# Minibinder mutants against a Tsukamurella TetR-family regulator

Target sequence: MGTGRRAGASTAKADILEAARELFAEVGYDRATIRAIAARAGVDVALVSYYYGNKKGLFRGVMSMPVDPEAIFTAALDGPRDGVGERLLRAALTIWEGPETSEAFRALLRAAADADEGAARTFGEFLSSVMIPTLTTHAGVGIETARVVASNLFGLAFLRYLIAAPLFVAPSTEELIATYGAAVQRIIDADAG

Starting binder sequence: SKLMTKKFFAAAAAMFAYNIVTGKKSEKERRELLKEFLDASAKAETPEEVMEALYKFIDKLLD

Computed backbone of the complex, before any changes:
């Protein structure tokens, strides 16, 4: 484990949560045990019980904060304008391909595509209230440019993960970052902010 | 917004829970619980209400 990952006793709760997330993903809820989670986190079982009570409480903890996409996308937009397209694609692919998030993302996408009104509304509201404003505020682009960028990201996700069209599945994630990142970069650069 | 970001990630978390808790209910029953969560989350007006909906879903899933 890296020294930058641990900052002393105040991070033990976070370390327990990370270990639990990994173990739940690896073996499922029923097979995961508090003892195994404590061992992976490098802490005493008593400390896990102190912070989370029992396995159900720990599971609820994991489910409450699996990913922070606002922070992920904001971090991608912070920093030099050069390279922002690739950072956006990498951030999106992290969520879409991540071991804790990929199945959840695909299932939500499928539900929306099957006309589940709640799932569709959830996606639409995320686009209009988070994705678009994050792009306009942090990348400094107009709303038209933001719509083009957002639609390219979700269009790619739809074609690659839901439709699984062969030409969209074949590229590696690094190939997509290079090509779609460059395309997104050109769109952002053309707006000039 | 914080609310809409919470709705999106609570939905992702619910799908994750749906995938890894498989031993107590049928797939149809689990999908019905997931839909109930998504509907409740869509109607939520605060991040706290979203999390309440998520926890209710998790509790029902684990029953």
């Amino acid at each position: 484990m890296g020294t930058g990952r641990r900052a002393g006793a105040s991070t033990a709760k976070a370390d327990i949560l990370e270990a639990a997330r990994e173990l739940f993903a690896e073996v499922g809820y029923d097979r995961a045990t508090i003892r195994a989670i404590a061992a992976r986190a490098g802490v005493d079982v008593a400390l896990v019980s102190y912070y989370y009570g029992n396995k159900k409480g720990l599971f609820r903890g994991v489910m409450s904060m699996p990913v922070d996409p606002e922070a992920i996308f904001t971090a991608a937009l912070d920093g030099p304008r050069d390279g922002v397209g690739e950072r956006l694609l990498r951030a999106a692919l992290t969520i879409w391909e991540g071991p804790e998030t990929s199945e959840a993302f695909r299932a939500l996408l499928r539900a929306a595509a099957d006309a589940d009104e709640g799932a569709a509304r959830t996606f639409g509201e995320f686009l209009s209230s988070v994705m678009i404003p994050t792009l306009t505020t942090h990348a400094g682009v107009g709303i038209e440019t933001a719509r083009v960028v957002a639609s390219n990201l979700f269009g790619l996700a739809f074609l690659r993960y839901l439709i699984a069209a062969p030409l969209f599945v074949a590229p590696s994630t690094e190939e997509l970052i290079a090509t779609y990142g460059a395309a997104v970069q050109r769109i952002i650069d053309a707006d000039a902010g | 917004s914080k609310l809409m970001t919470k709705k999106f990630f609570a939905a992702a978390a619910a799908m994750f829970a749906y995938n890894i808790v498989t031993g107590k209910k049928s797939e149809k029953e689990r999908r019905e619980l997931l839909k109930e969560f998504l509907d409740a989350s869509a109607k939520a007006e605060t991040p706290e209400e979203v999390m309440e909906a998520l926890y209710k879903f998790i509790d029902k899933l684990l029953d």

The target was a TetR-family transcriptional regulator from Tsukamurella. The site was mostly helical, with a hydrophobic surface including target F24, F59, M63, L108 and F126 alongside the charged K56, R60, E70 and E125. The 63-residue binder initially met it mainly through helices 1 and 3.

All structures and changes in binding were computed, by a model that scored predicted interfaces, and none was measured. Each binder mutant was made from, and compared with, the template: the best design so far.

## 1. A17Q and Y55D

A17Q with Y55D was inferior by the score and was dropped. In helix 1, A17 had rested against target F59 and M63, while Y55 in helix 3 lay against target R60. The mutant could not be placed reliably. Glutamine may have been too large and polar for that hydrophobic spot, but neither mutation was tested alone.

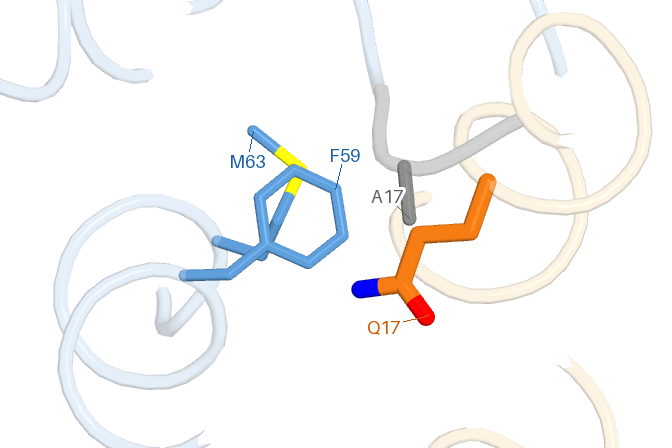
A17Q beside target F59 and M63, with the old side chain gray, the new one orange and target residues blue. Each close-up shows one of several predicted models, with close polar atoms joined by dashes; a bond that most other predictions lack is treated as absent in the text.

## 2. F9Y and L54V

F9Y plus L54V was predicted to destabilize the complex, so the template stood. Binder F9 had packed against target P69, and L54 had only grazed target M63. With no dependable pose, a buried hydroxyl on helix 1 or valine's weaker helix propensity in helix 3 remained possible explanations.

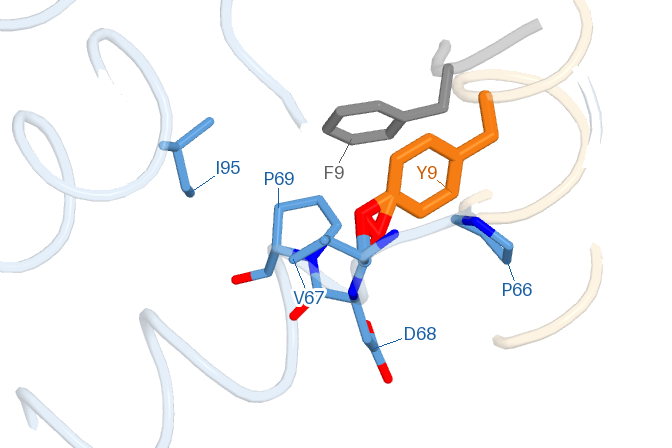
F9Y near target P66, V67, D68, P69 and I95.

## 3. M4L

M4L left the score essentially unchanged and was not kept. The methionine, early in helix 1, had contacted target E125 and S129. Leucine has similar size and hydrophobicity, although its placement was uncertain.

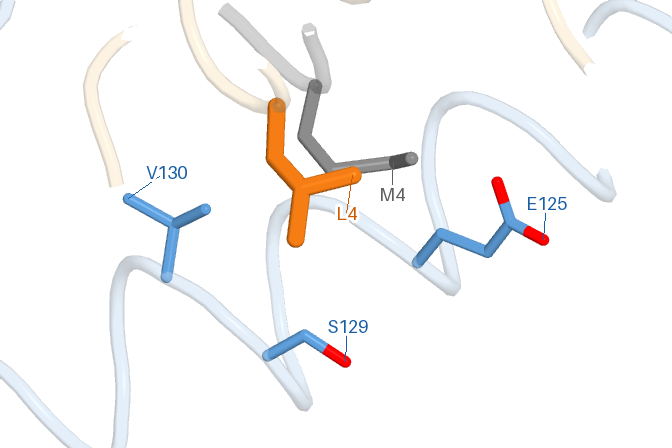
M4L beside target E125, S129 and V130.

## 4. A42R and E45K

With A42R and E45K, the modelled interface held level and the template stayed. A42 in helix 2 had brushed target R121, but arginine found no lasting partner. Binder loop position 45 made no stable target contact with either charge. Binder T5 gained a contact with target F126, without evident benefit.

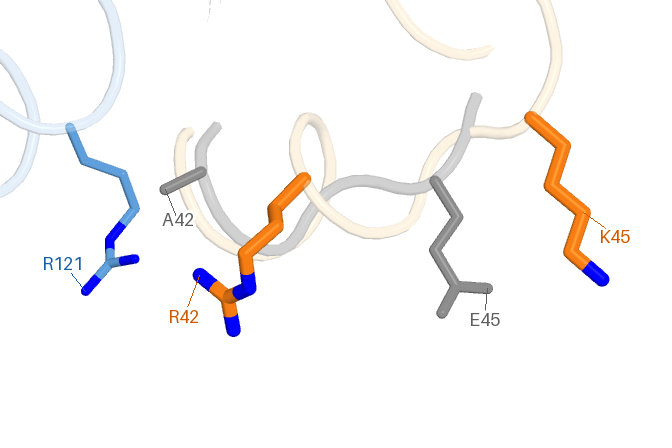
A42R and E45K, shown with target R121.

## 5. S1N and M4Y

S1N with M4Y scored on a par with the template and was set aside. The binder's first residue went from faint contacts with target E70, S129 and V130 to a backbone hydrogen bond with E70. Y4 retained methionine's packing against target E125 and S129. A bond at a flexible chain end may have been worth little.

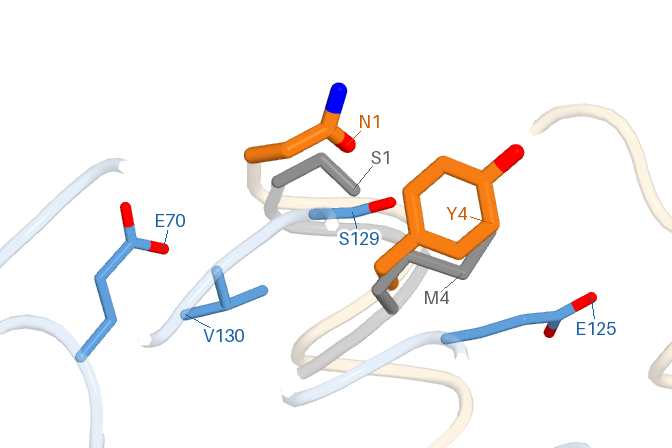
M4Y and S1N with target E70, E125, S129 and V130.

## 6. D59E and L62H

Under D59E and L62H, both in helix 3, the modelled interface deteriorated, and neither was kept. D59 had formed salt bridges with target K56 and R60, and L62 had lain against target Y29 and K56. No trustworthy pose emerged. The longer acid may have misaligned the charges, or polar histidine may have packed less well than leucine.

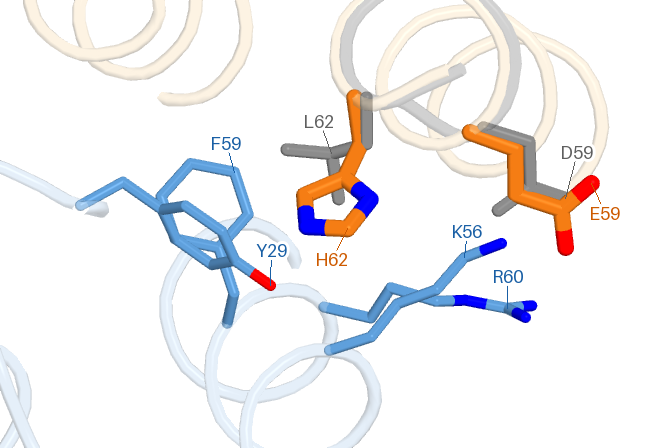
L62H and D59E laid onto the template's pose, beside target Y29, K56, F59 and R60.

## 7. Y55M

Y55M alone made no appreciable difference to the score, and the template remained. It replaced the ring lying against target R60 with a flexible hydrophobic chain, whose contacts could not be assigned with confidence.

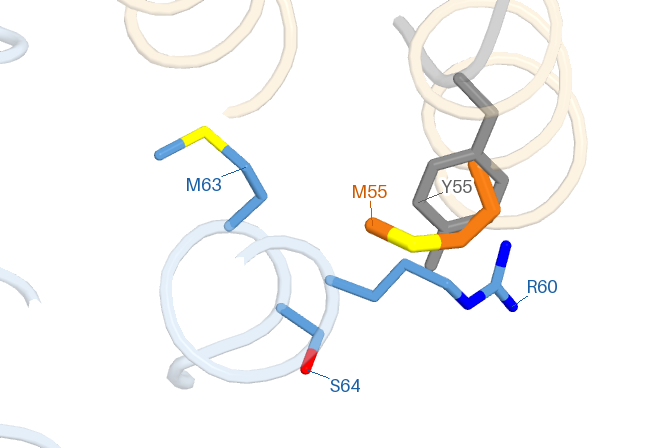
Y55M near target R60, M63 and S64.

## 8. M4E and Y55F

The M4E and Y55F mutant was comparable by the score and was not adopted. E4 still touched target S129 but brought a like charge near target E125. F55 kept the contact with target R60, suggesting that the tyrosine hydroxyl was dispensable.

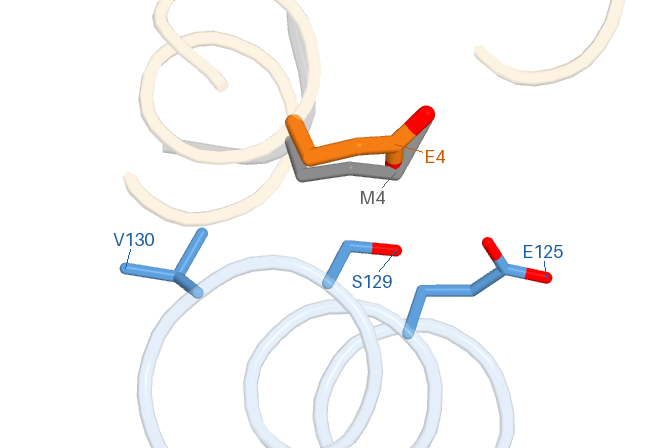
M4E beside target E125, S129 and V130.

## 9. L38F and I58V

L38F with I58V was predicted to stabilize the complex and became the template. In helix 2, L38 had scarcely reached target D116 and G118, whereas F38 packed against target G118 and A119, small residues that plausibly left room for a ring. In helix 3, V58 kept target F59 but lost target M63. Binder F9 and A12 both gained contact with target F105. The benefit could not be assigned to either mutation alone.

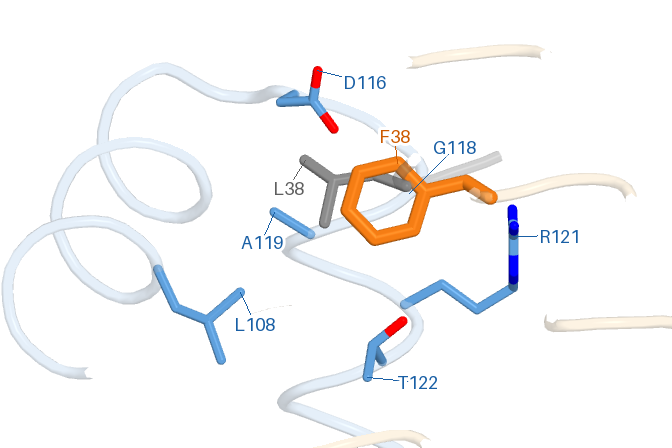
L38F among target L108, D116, G118, A119, R121 and T122.

## 10. A12F and E45K

A12F with E45K scored as inferior to the new template and was discarded. In helix 1, A12 had nestled against target A104, F105 and L108, while E45 had no regular target partner. The mutant's pose was unresolved. Because E45K had been tolerated in mutant 4, crowding by phenylalanine seemed the likelier cause.

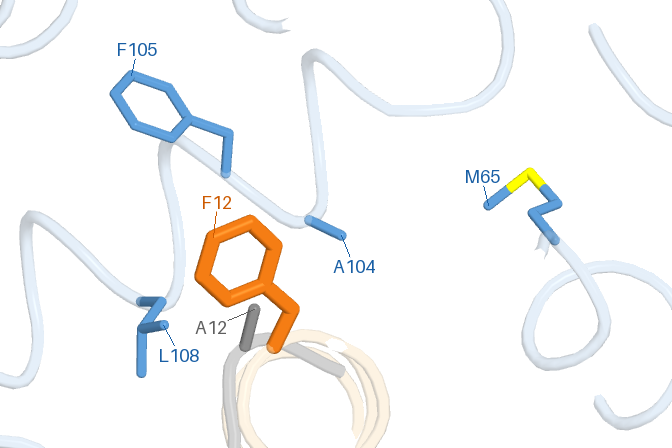
A12F with target M65, A104, F105 and L108.

## 11. M4E and I20V

With M4E and I20V, the modelled interface improved, and both were carried forward. E4 again touched target S129 and sat near the like-charged E125. V20, ending helix 1, preserved isoleucine's packing against target F24 and F59 and its backbone-to-backbone hydrogen bond with target Y29. Binder F16 gained target F24, and binder V58 regained target M63. The smaller valine may have allowed closer seating, though it was not tested alone.

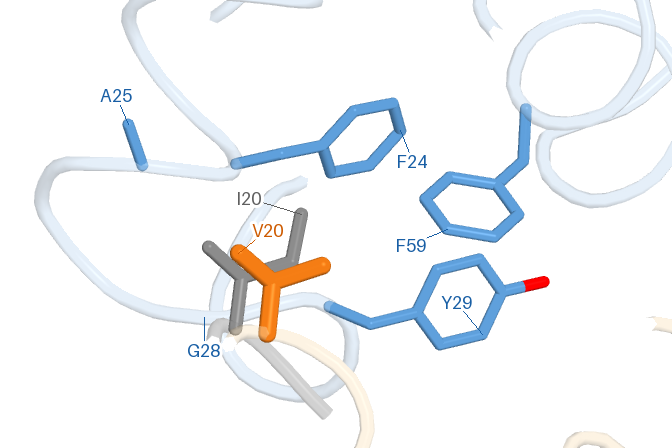
I20V beside target F24, A25, G28, Y29 and F59.

## 12. Y55M

Y55M, repeated on the current template, was superior by the score and was kept. Here tyrosine had only skimmed target R60, M63 and S64, whereas methionine packed against R60 and M63. Since the same mutation was neutral in mutant 7, its flexible chain probably helped only after the intervening mutations had altered the fit.

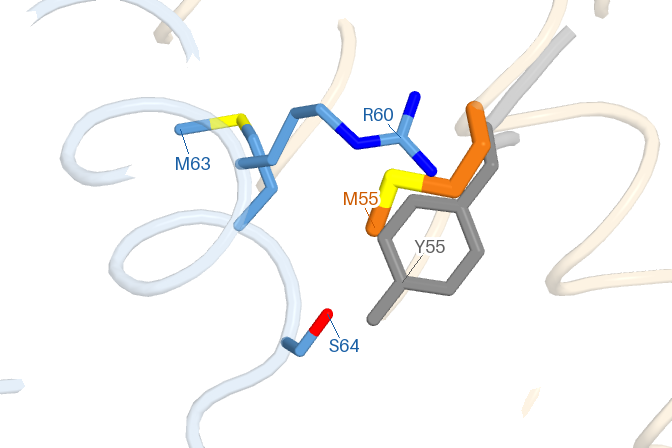
Y55M alongside target R60, M63 and S64.

## 13. F8Y and F38D

F8Y with F38D was predicted to destabilize the complex greatly and was rejected. In helix 1, Y8 retained target L108 and F126 and added T122, but lost F105 and F123. D38 gave up the ring's packing against target G118 and A119 and put a negative charge near target D116. Binder A11 also lost target L108, and binder A12 lost target F105. Both a hydroxyl in a hydrophobic pocket and charge repulsion could have contributed.

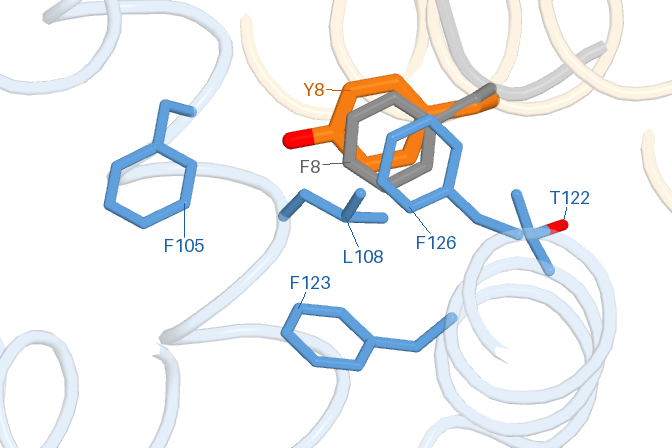
F8Y among target F105, L108, T122, F123 and F126.

## 14. M51E

M51E left predicted stability about the same and was not retained. In helix 3, methionine had made glancing contact with target M63 and S64, and glutamate made none that persisted. There was apparently little to lose.

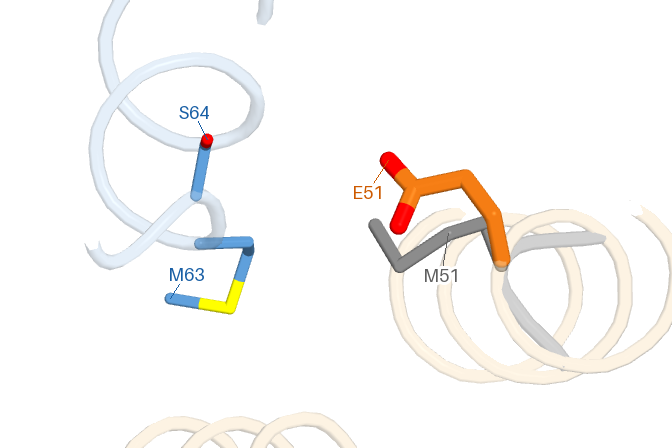
M51E near target M63 and S64.

## 15. F57Y

F57Y roughly tied with the template, which stayed in place. Neither ring at this helix 3 position engaged the target consistently, which probably explains why the added hydroxyl was tolerated.

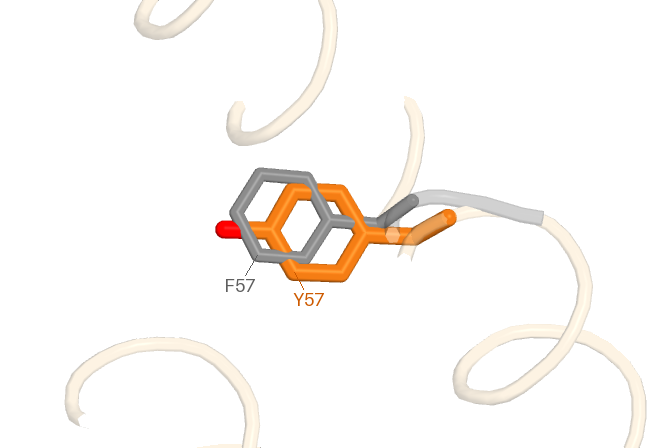
F57Y, with no target residue close enough to be drawn.

## 16. A13N

A13N improved the modelled interface and was adopted. Alanine, in helix 1, had simply packed against target M63. Asparagine kept that contact and added hydrogen bonds to target R21 and the M63 backbone, so its short amide likely satisfied polar groups that a methyl could not. Binder T5 also gained contact with target P69.

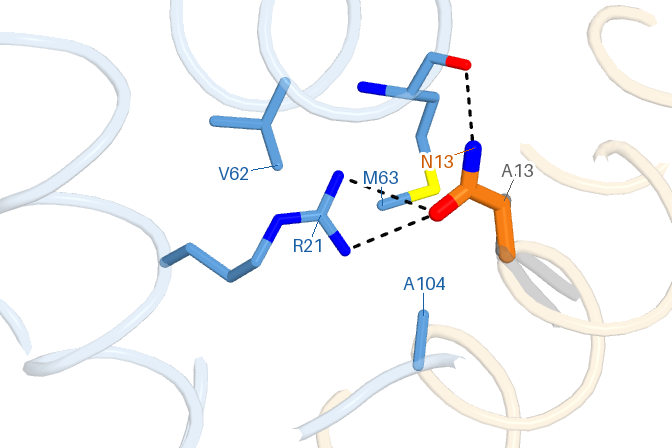
A13N beside target R21, V62, M63 and A104.

## Final design

Mutant 16 was the best overall and far superior to the start by the score, with a confidently predicted interface. It carried M4E, A13N, I20V, L38F, Y55M and I58V.

Final binder sequence: SKLETKKFFAAANAMFAYNVVTGKKSEKERRELLKEFFDASAKAETPEEVMEALMKFVDKLLD

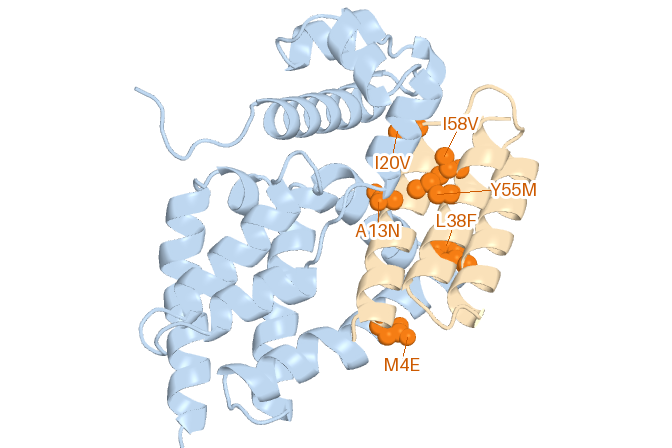
The whole final complex, with the target pale blue, the binder pale orange and side chains that differ from the start as orange spheres.

## What the target wants

The predictions favored a largely hydrophobic face on binder helix 1: F8 against target F105, L108, F123 and F126, F9 against target M65 and V67, M15 near target L108, and F16 across target F24 and M63. Between these they favored alanines at 12 and 17, a short hydrogen-bonding amide at 13 and a compact hydrophobe at 20.

On the other binder helices, the preferred designs placed a ring at 38 over target G118 and A119, methionine at 55 against target R60 and M63, aliphatic residues at 58 and 62, and aspartate at 59 paired with target R60. Binder positions 1, 4, 42, 45, 51 and 57 tolerated change.

The predictions argued against bulk at binder positions 12 and 17, hydroxyls on the rings at 8 and 9, an acid near target D116, and altering binder D59 and L62 together. Each of these cautions was inferred from a double mutant.